Designing a nanobody against an ETS domain-containing protein

The target is an ETS domain-containing protein from Protostomia.

Target sequence: IDVNISLWQFLLELLMSETRKDLLDWTDAKGEFKLIKAEEVAKLWGIRKNKPKMNYDKLSRALRYYYDRNIMKKVPGKKFSYQFVN

Starting nanobody, numbered sequentially along the chain: QVQLQESGGGLVQAGGSLRLSCAASGGTGTLYASGWFRQAPGKEREFVAASIASTGITYYADSVRGRFTISRDNAKNTVYLEMNSLKPEDTAVYYCAAIYEIPVPGGRTMVTMFWGQGTQVTVSS

Backbone model:
């Protein structure tokens, strides 16, 4: 297991593979996606990073780091929705 | 600033083939991934196919697997979508997308997703 993968790469791999559309999927807007079952996504992320205590609260904090780095932004007014910056 | 331009769309009979092209120009940075999305009227945009630049690993939506092939010509900075055995259900506007890692001041890397304007594919019965 590659534990050096970044969170944005992990999310993108899930989105591109479409293996877990029940957990997260693209929406209508370009580059926008929704964490449909946010805690389950966090669980998968924890497994990938060998961090068994991972939860959505910690995952969402990590995503906030991406706002300042112009990787992602939170979609205003939509729960669990994020967008790759264009 | 990277710009993406799709071409190759059009009208085709069911069972036919088309090849879409997406040429990238301008900008700096390193390509991480490129891919195709589509959107039919009144429907959500859906993923079609993608490739990871460094590994060549490809991904396909179940609805197109075995009929569509994504490929890339690095010399031309162009990604292709070969579409075979087309069905009326494939009718949509097809969008090219690419993800670049762009170095910025301070030793950081920005990750940006660029989109083309779209090309119409219409498959008649």
């Amino acid at each position: 297991i590659d534990v050096n993968i970044s969170l944005w790469q992990f999310l993108l791999e899930l989105l591109m593979s479409e293996t877990r559309k029940d957990l997260l999927d693209w929406t209508d807007a370009k580059g926008e996606f929704k964490l449909i079952k946010a805690e389950e996504v966090a669980k998968l992320w924890g497994i990938r990073k060998n961090k068994p205590k991972m939860n959505y609260d910690k995952l969402s904090r990590a995503l906030r780091y991406y706002y300042d780095r112009n990787i992602m932004k939170k979609v205003p007014g939509k729960k669990f929705s994020y967008q790759f910056v264009n | 600033q990277v710009q993406l331009q799709e071409s190759g769309g059009g009208l085709v009979q069911a069972g036919g083939s088309l090849r879409l092209s997406c040429a990238a120009s301008g900008g700096t940075g390193t390509l991480y991934a490129s891919g195709w999305f589509r959107q039919a009227p009144g429907k959500e945009r859906e993923f079609v196919a993608a490739s990871i630049a460094s590994t060549g690993i490809t991904y396909y939506a179940d609805s197109v697997r075995g009929r569509f092939t994504i490929s890339r010509d690095n010399a031309k900075n162009t990604v292709y979508l070969e579409m075979n055995s087309l069905k009326p259900e494939d009718t949509a506007v097809y969008y090219c997308a690419a993800i670049y890692e762009i170095p910025v001041p301070g030793g950081r890397t920005m990750v940006t997703m660029f989109w083309g304007q779209g090309t119409q594919v219409t498959v008649s019965s």

All structures and binding outcomes here are predicted by computer rather than measured.

The first design makes two replacements in the binder's CDR3, R108Q and V111F. Arg108 hydrogen-bonds to the backbone of target Asp68 and lies against the like-charged Arg69, while Val111 packs on target Trp8 and Ile71. The pair scores far below the starting design, which remains the incumbent, the best so far. No reliable pose emerges. Phenylalanine may be too bulky here, though the loss of Arg108 could also matter.

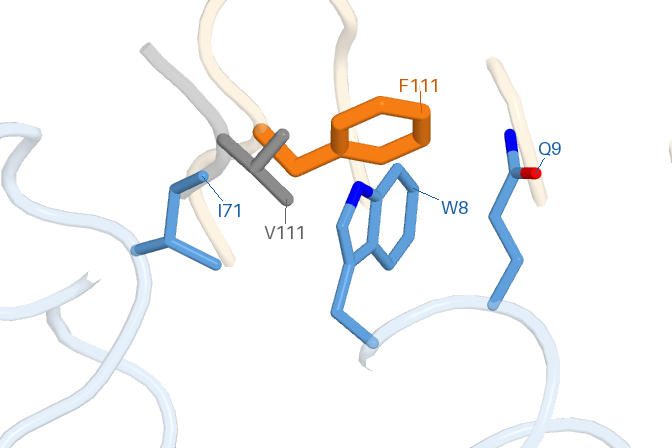
V111F overlaid on the earlier pose near Trp8, Gln9 and Ile71, with the old side chain gray, the new one orange and target residues blue. Dashes in these pictures mark polar contacts in a single prediction; only those that persist from model to model count as bonds in the text.

Next come A50Y and M113Y. Binder Ala50 touches target Met16; binder Met113 rests on target Phe84 and shares a backbone hydrogen bond with Val85. This design is expected to be a much weaker binder. Its placement is uncertain, and either new ring could be crowding the interface.

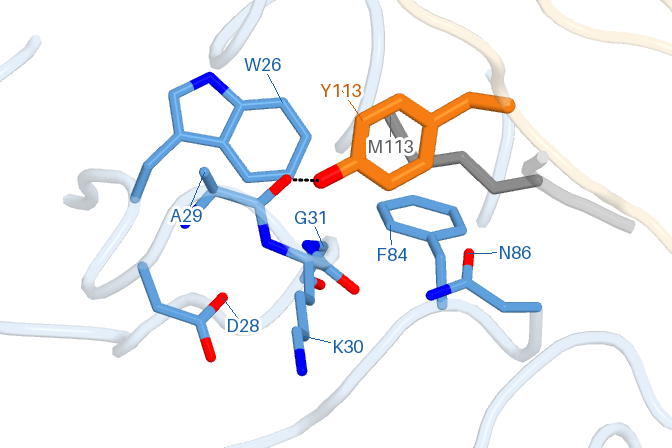
M113Y with target residues including Trp26, Gly31 and Phe84.

Y32E is paired with R108Q, which again removes the arginine beside target Asp68 and Arg69. Tyr32, in the binder's CDR1, lies across Trp8, Gln9 and Leu12 of a target helix. The combination scores far below the incumbent and cannot be confidently positioned. A carboxylate probably suits this largely nonpolar patch poorly.

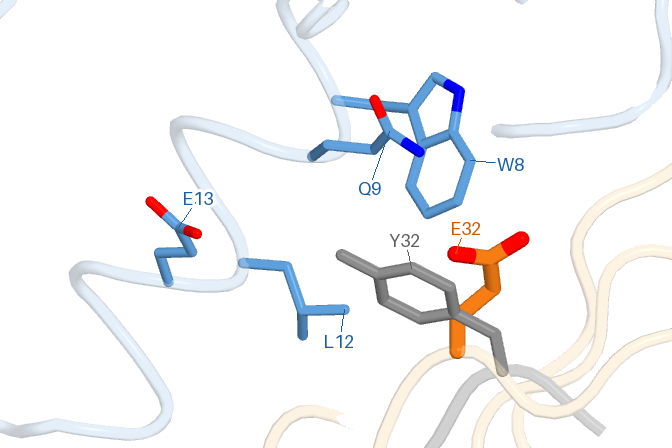
Y32E with target Trp8, Gln9, Leu12 and Glu13.

Y32L alone exchanges the ring on that helix for a branched aliphatic side chain. It is expected to reduce affinity sharply, and no dependable pose results. Since nothing else changes, hydrophobicity alone appears insufficient at position 32.

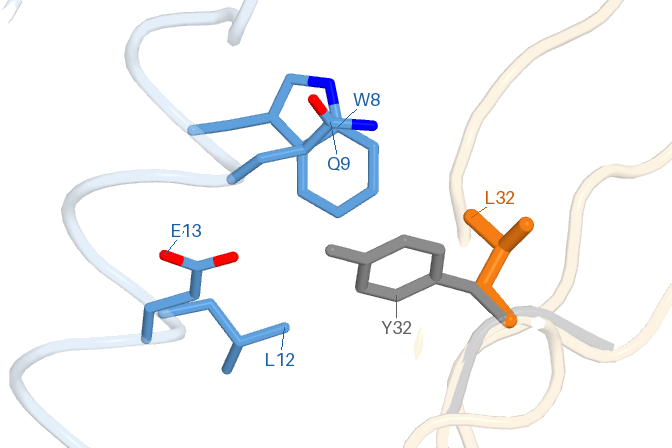
Y32L overlaid on the earlier pose near target Trp8, Gln9 and Leu12.

I99L and R108T alter the binder isoleucine that touches target Trp8 and Leu12 and the arginine bonded to target Asp68. The design scores below the incumbent, with an unresolved binding mode. Shifted branching at 99 or the missing hydrogen bond at 108 could be responsible.

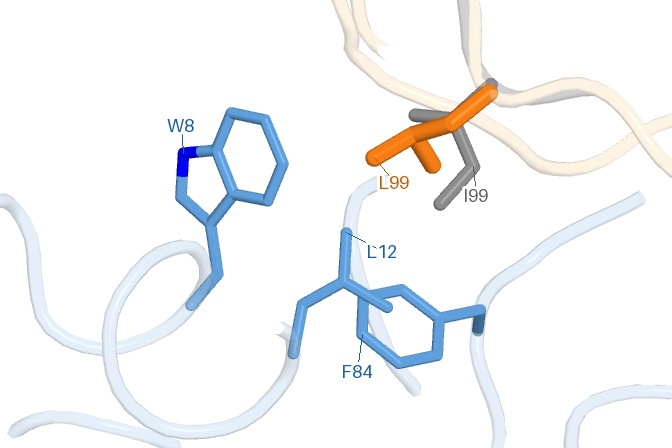
I99L overlaid on the earlier pose near target Trp8, Leu12 and Phe84.

Y32S returns to the tyrosine on the target helix, together with T109G at a binder threonine that only grazes target Arg69. A much weaker binder is expected, and the pose is unreliable. Serine likely leaves Trp8 and Leu12 uncovered, while glycine may loosen CDR3.

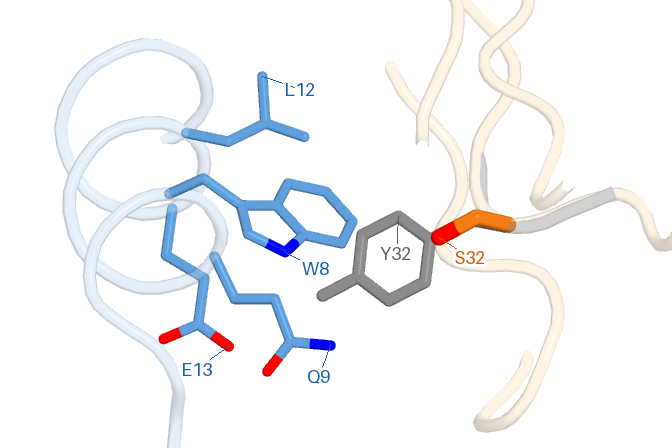
Y32S overlaid on the earlier pose near target Trp8, Gln9 and Leu12.

Y32F and T109S revisit those two sites, removing a hydroxyl and a methyl group respectively. This pair scores below the incumbent, again without a trustworthy pose. The drop is smaller than with leucine or serine at 32, suggesting that the ring has value. Either missing group could explain the remaining deficit.

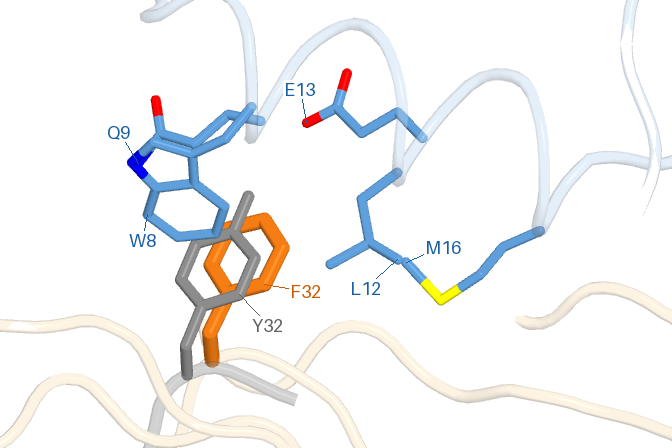
Y32F with target Trp8, Gln9, Leu12, Glu13 and Met16.

Y32P accompanies Y59R, which replaces a binder CDR2 ring lying on target Met16 and Ser17. Together they are expected to reduce affinity greatly. The complex is not convincingly placed, perhaps because two aromatic contacts disappear and proline constrains CDR1.

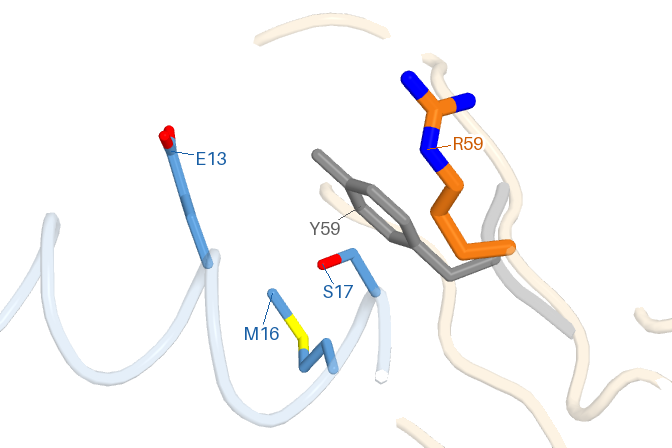
Y59R overlaid on the earlier pose near target Glu13, Met16 and Ser17.

Y32L now appears with E101W, so both binder residues being replaced touch target Trp8. The result scores far below the incumbent and has no settled pose. A new ring at 101 evidently does not make up for the one removed at 32.

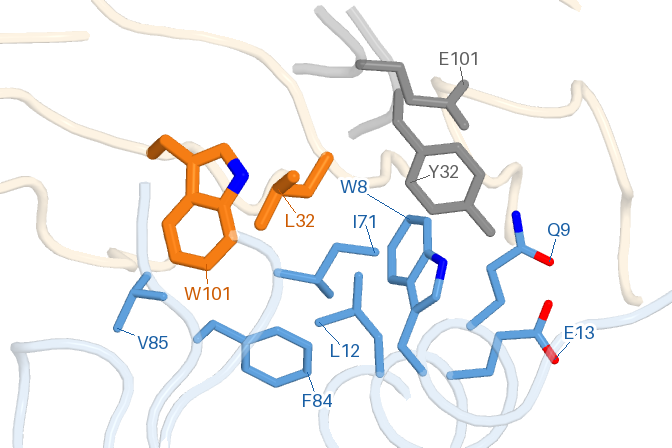
Y32L and E101W with target residues including Trp8, Leu12 and Ile71.

M110W changes a CDR3 methionine that packs on target Asn70. It is expected to enhance affinity and becomes the incumbent. Tryptophan keeps the Asn70 contact, possibly offering a broader, more rigid surface, although binder Tyr95 loses touch with target Lys30.

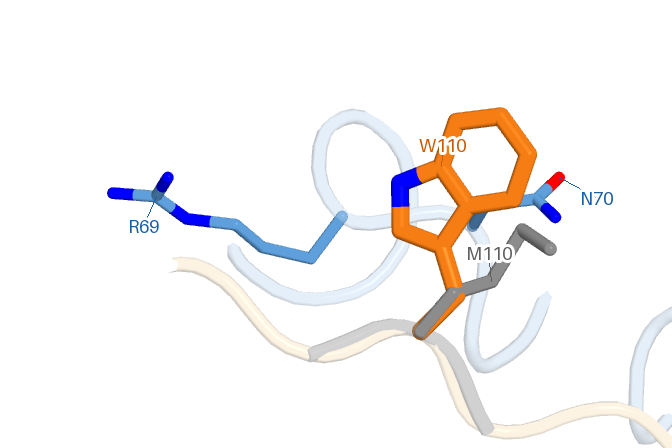
M110W with target Arg69 and Asn70.

R108Y and T112N are made on this new background, where binder Arg108 only brushes target Arg69 and binder Thr112 rests on target Asn86. The design scores above the incumbent, and both replacements carry forward. Asn112 hydrogen-bonds to the backbone of target Asn70, Tyr108 has no persistent contact, and Tyr95 regains Lys30. The new bond may help, as may removing a positive charge near Arg69.

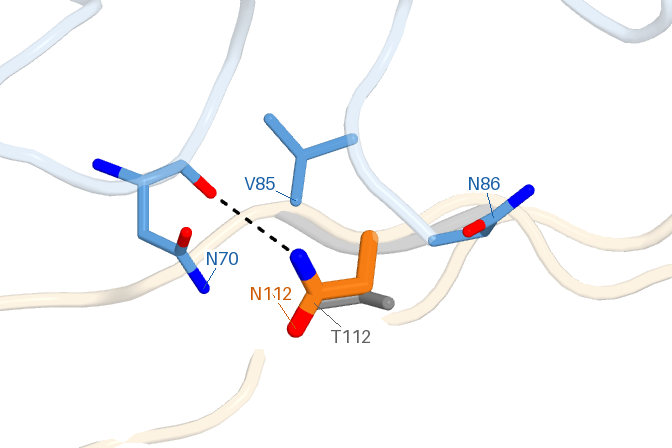
T112N with target Asn70, Val85 and Asn86.

Y59S and N112M replace the binder ring on target Met16 and Ser17 and the asparagine bonded to target Asn70. The expectation is a far weaker binder. Ser59 hydrogen-bonds to the Met16 backbone and still touches Ser17, Met112 packs on target Val85 and Asn86, and the Tyr95 contact goes. These new interactions apparently fail to repay the lost aromatic packing, the lost Asn70 bond, or both.

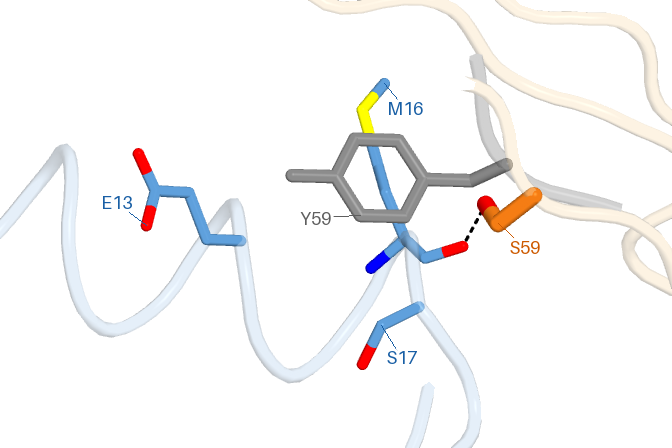
Y59S with target Glu13, Met16 and Ser17.

V111I and N112S change neighbors in CDR3, the valine on target Trp8 and Ile71 and the asparagine bonded to Asn70. They score far below the incumbent. Ile111 keeps the same partners, but Ser112 only skims Asn70, Val85 and Asn86. Binder Arg45 loses its hydrogen bond to the target Asp28 backbone, Tyr95 leaves Lys30, and Glu101 leaves Trp8. Extra bulk at 111 or poor anchoring at 112 may shift the whole binder.

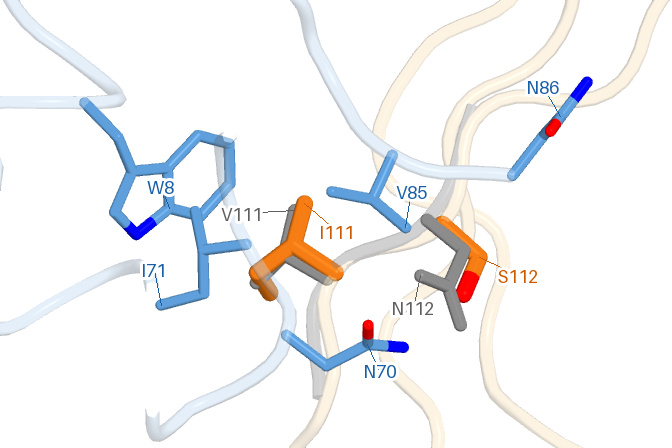
V111I and N112S with target Trp8, Asn70, Ile71, Val85 and Asn86.

Y32V, by itself, puts valine in place of the tyrosine covering target Trp8, Gln9 and Leu12. Affinity is expected to fall steeply, and no credible pose is found. Like leucine, valine probably cannot reproduce the ring's broad face.

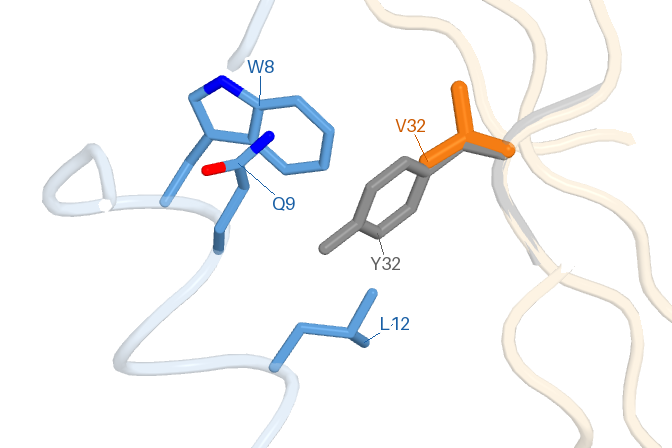
Y32V overlaid on the earlier pose near target Trp8, Gln9 and Leu12.

G35M adds a side chain at a binder position with no steady contact, while N112I replaces the asparagine bonded to target Asn70. This design is expected to be a stronger binder and takes over as incumbent. Met35 lightly touches target Leu12, Met16 and Trp26, and Ile112 packs on Val85 and Asn86. Binder Ile99 gains target Phe84 and binder Val111 forms a backbone hydrogen bond with Asn70, though Tyr95 leaves Lys30. Methionine may fill a nonpolar gap, and beta-branched isoleucine may steady the loop; their contributions cannot be separated.

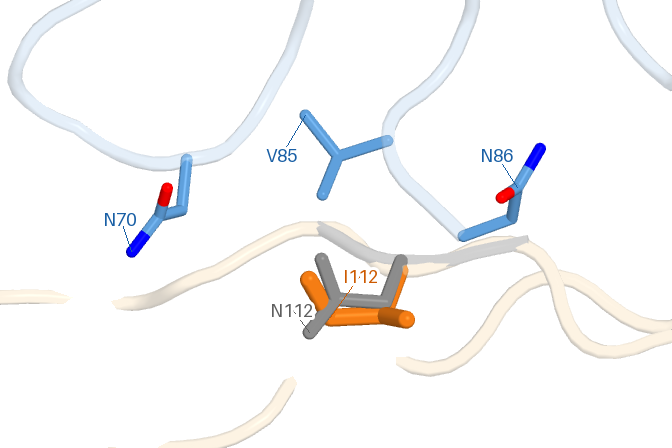
N112I with target Asn70, Val85 and Asn86.

M35G withdraws that lightly touching methionine, and W110R replaces the binder ring on target Asn70. The design scores far below the incumbent. Gly35 makes no lasting contact, while Arg110 still packs on Asn70. The Ile99 contact with Phe84 disappears, as do the hydrogen bonds from Arg45 to Asp28 and Val111 to Asn70. Reopening the gap or placing a positive charge near target Arg69 could each be costly.

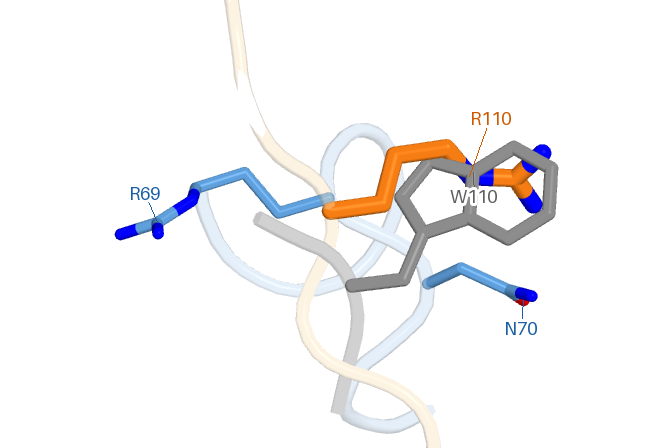
W110R with target Arg69 and Asn70.

I52N and W110E replace a binder isoleucine on target Met16 and the tryptophan on target Asn70. The pair scores above the incumbent and is kept. Glu110 both packs on Asn70 and hydrogen-bonds to it, Asn52 has no stable contact, and Met35 now packs on target Trp26. The hydrogen bond and a negative charge near Arg69 are plausible reasons, but neither replacement is tested alone.

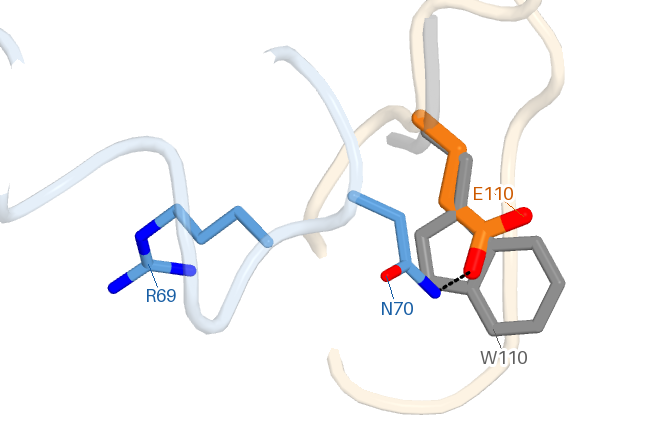
W110E with target Arg69 and Asn70.

This is the best design overall, carrying G35M, I52N, R108Y, M110E and T112I. It scores far above the start and has a confidently predicted interface.

Final nanobody: QVQLQESGGGLVQAGGSLRLSCAASGGTGTLYASMWFRQAPGKEREFVAASNASTGITYYADSVRGRFTISRDNAKNTVYLEMNSLKPEDTAVYYCAAIYEIPVPGGYTEVIMFWGQGTQVTVSS

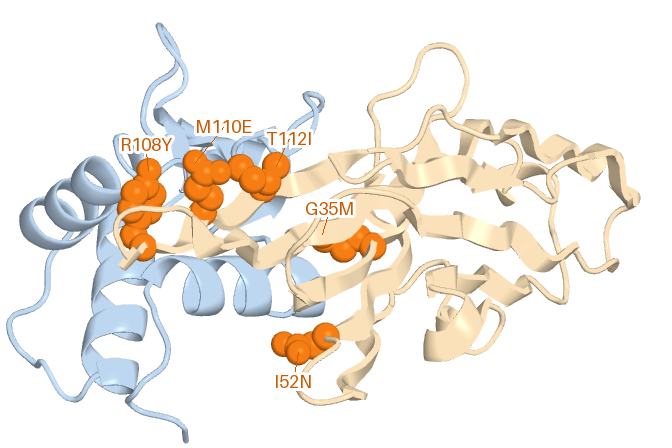
The final complex, with the target pale blue, the binder pale orange and side chains that differ from the start as orange spheres.

The predictions favor a binder that covers the target's exposed nonpolar residues closely. Tyrosine at binder position 32 is the clearest preference, spanning target Trp8, Gln9 and Leu12, with Ile99 and Val111 also meeting Trp8. Around target Met16 and Trp26, the favored arrangement uses Met35, Phe37, Phe47, a small Ala50 and an aromatic Tyr59. Binder Met113 packs on target Phe84 and bonds to the Val85 backbone, and binder Arg45 hydrogen-bonds to target Asp28.

Near target Arg69 and Asn70, the predictions favor an uncharged tyrosine at 108, glutamate or tryptophan at 110, and isoleucine or a hydrogen-bonding asparagine at 112. They argue against replacing Tyr32. More tentatively, because these replacements come in pairs, they disfavor added bulk at 50, 111 or 113, loss of the ring at 59, and a positive charge at 110.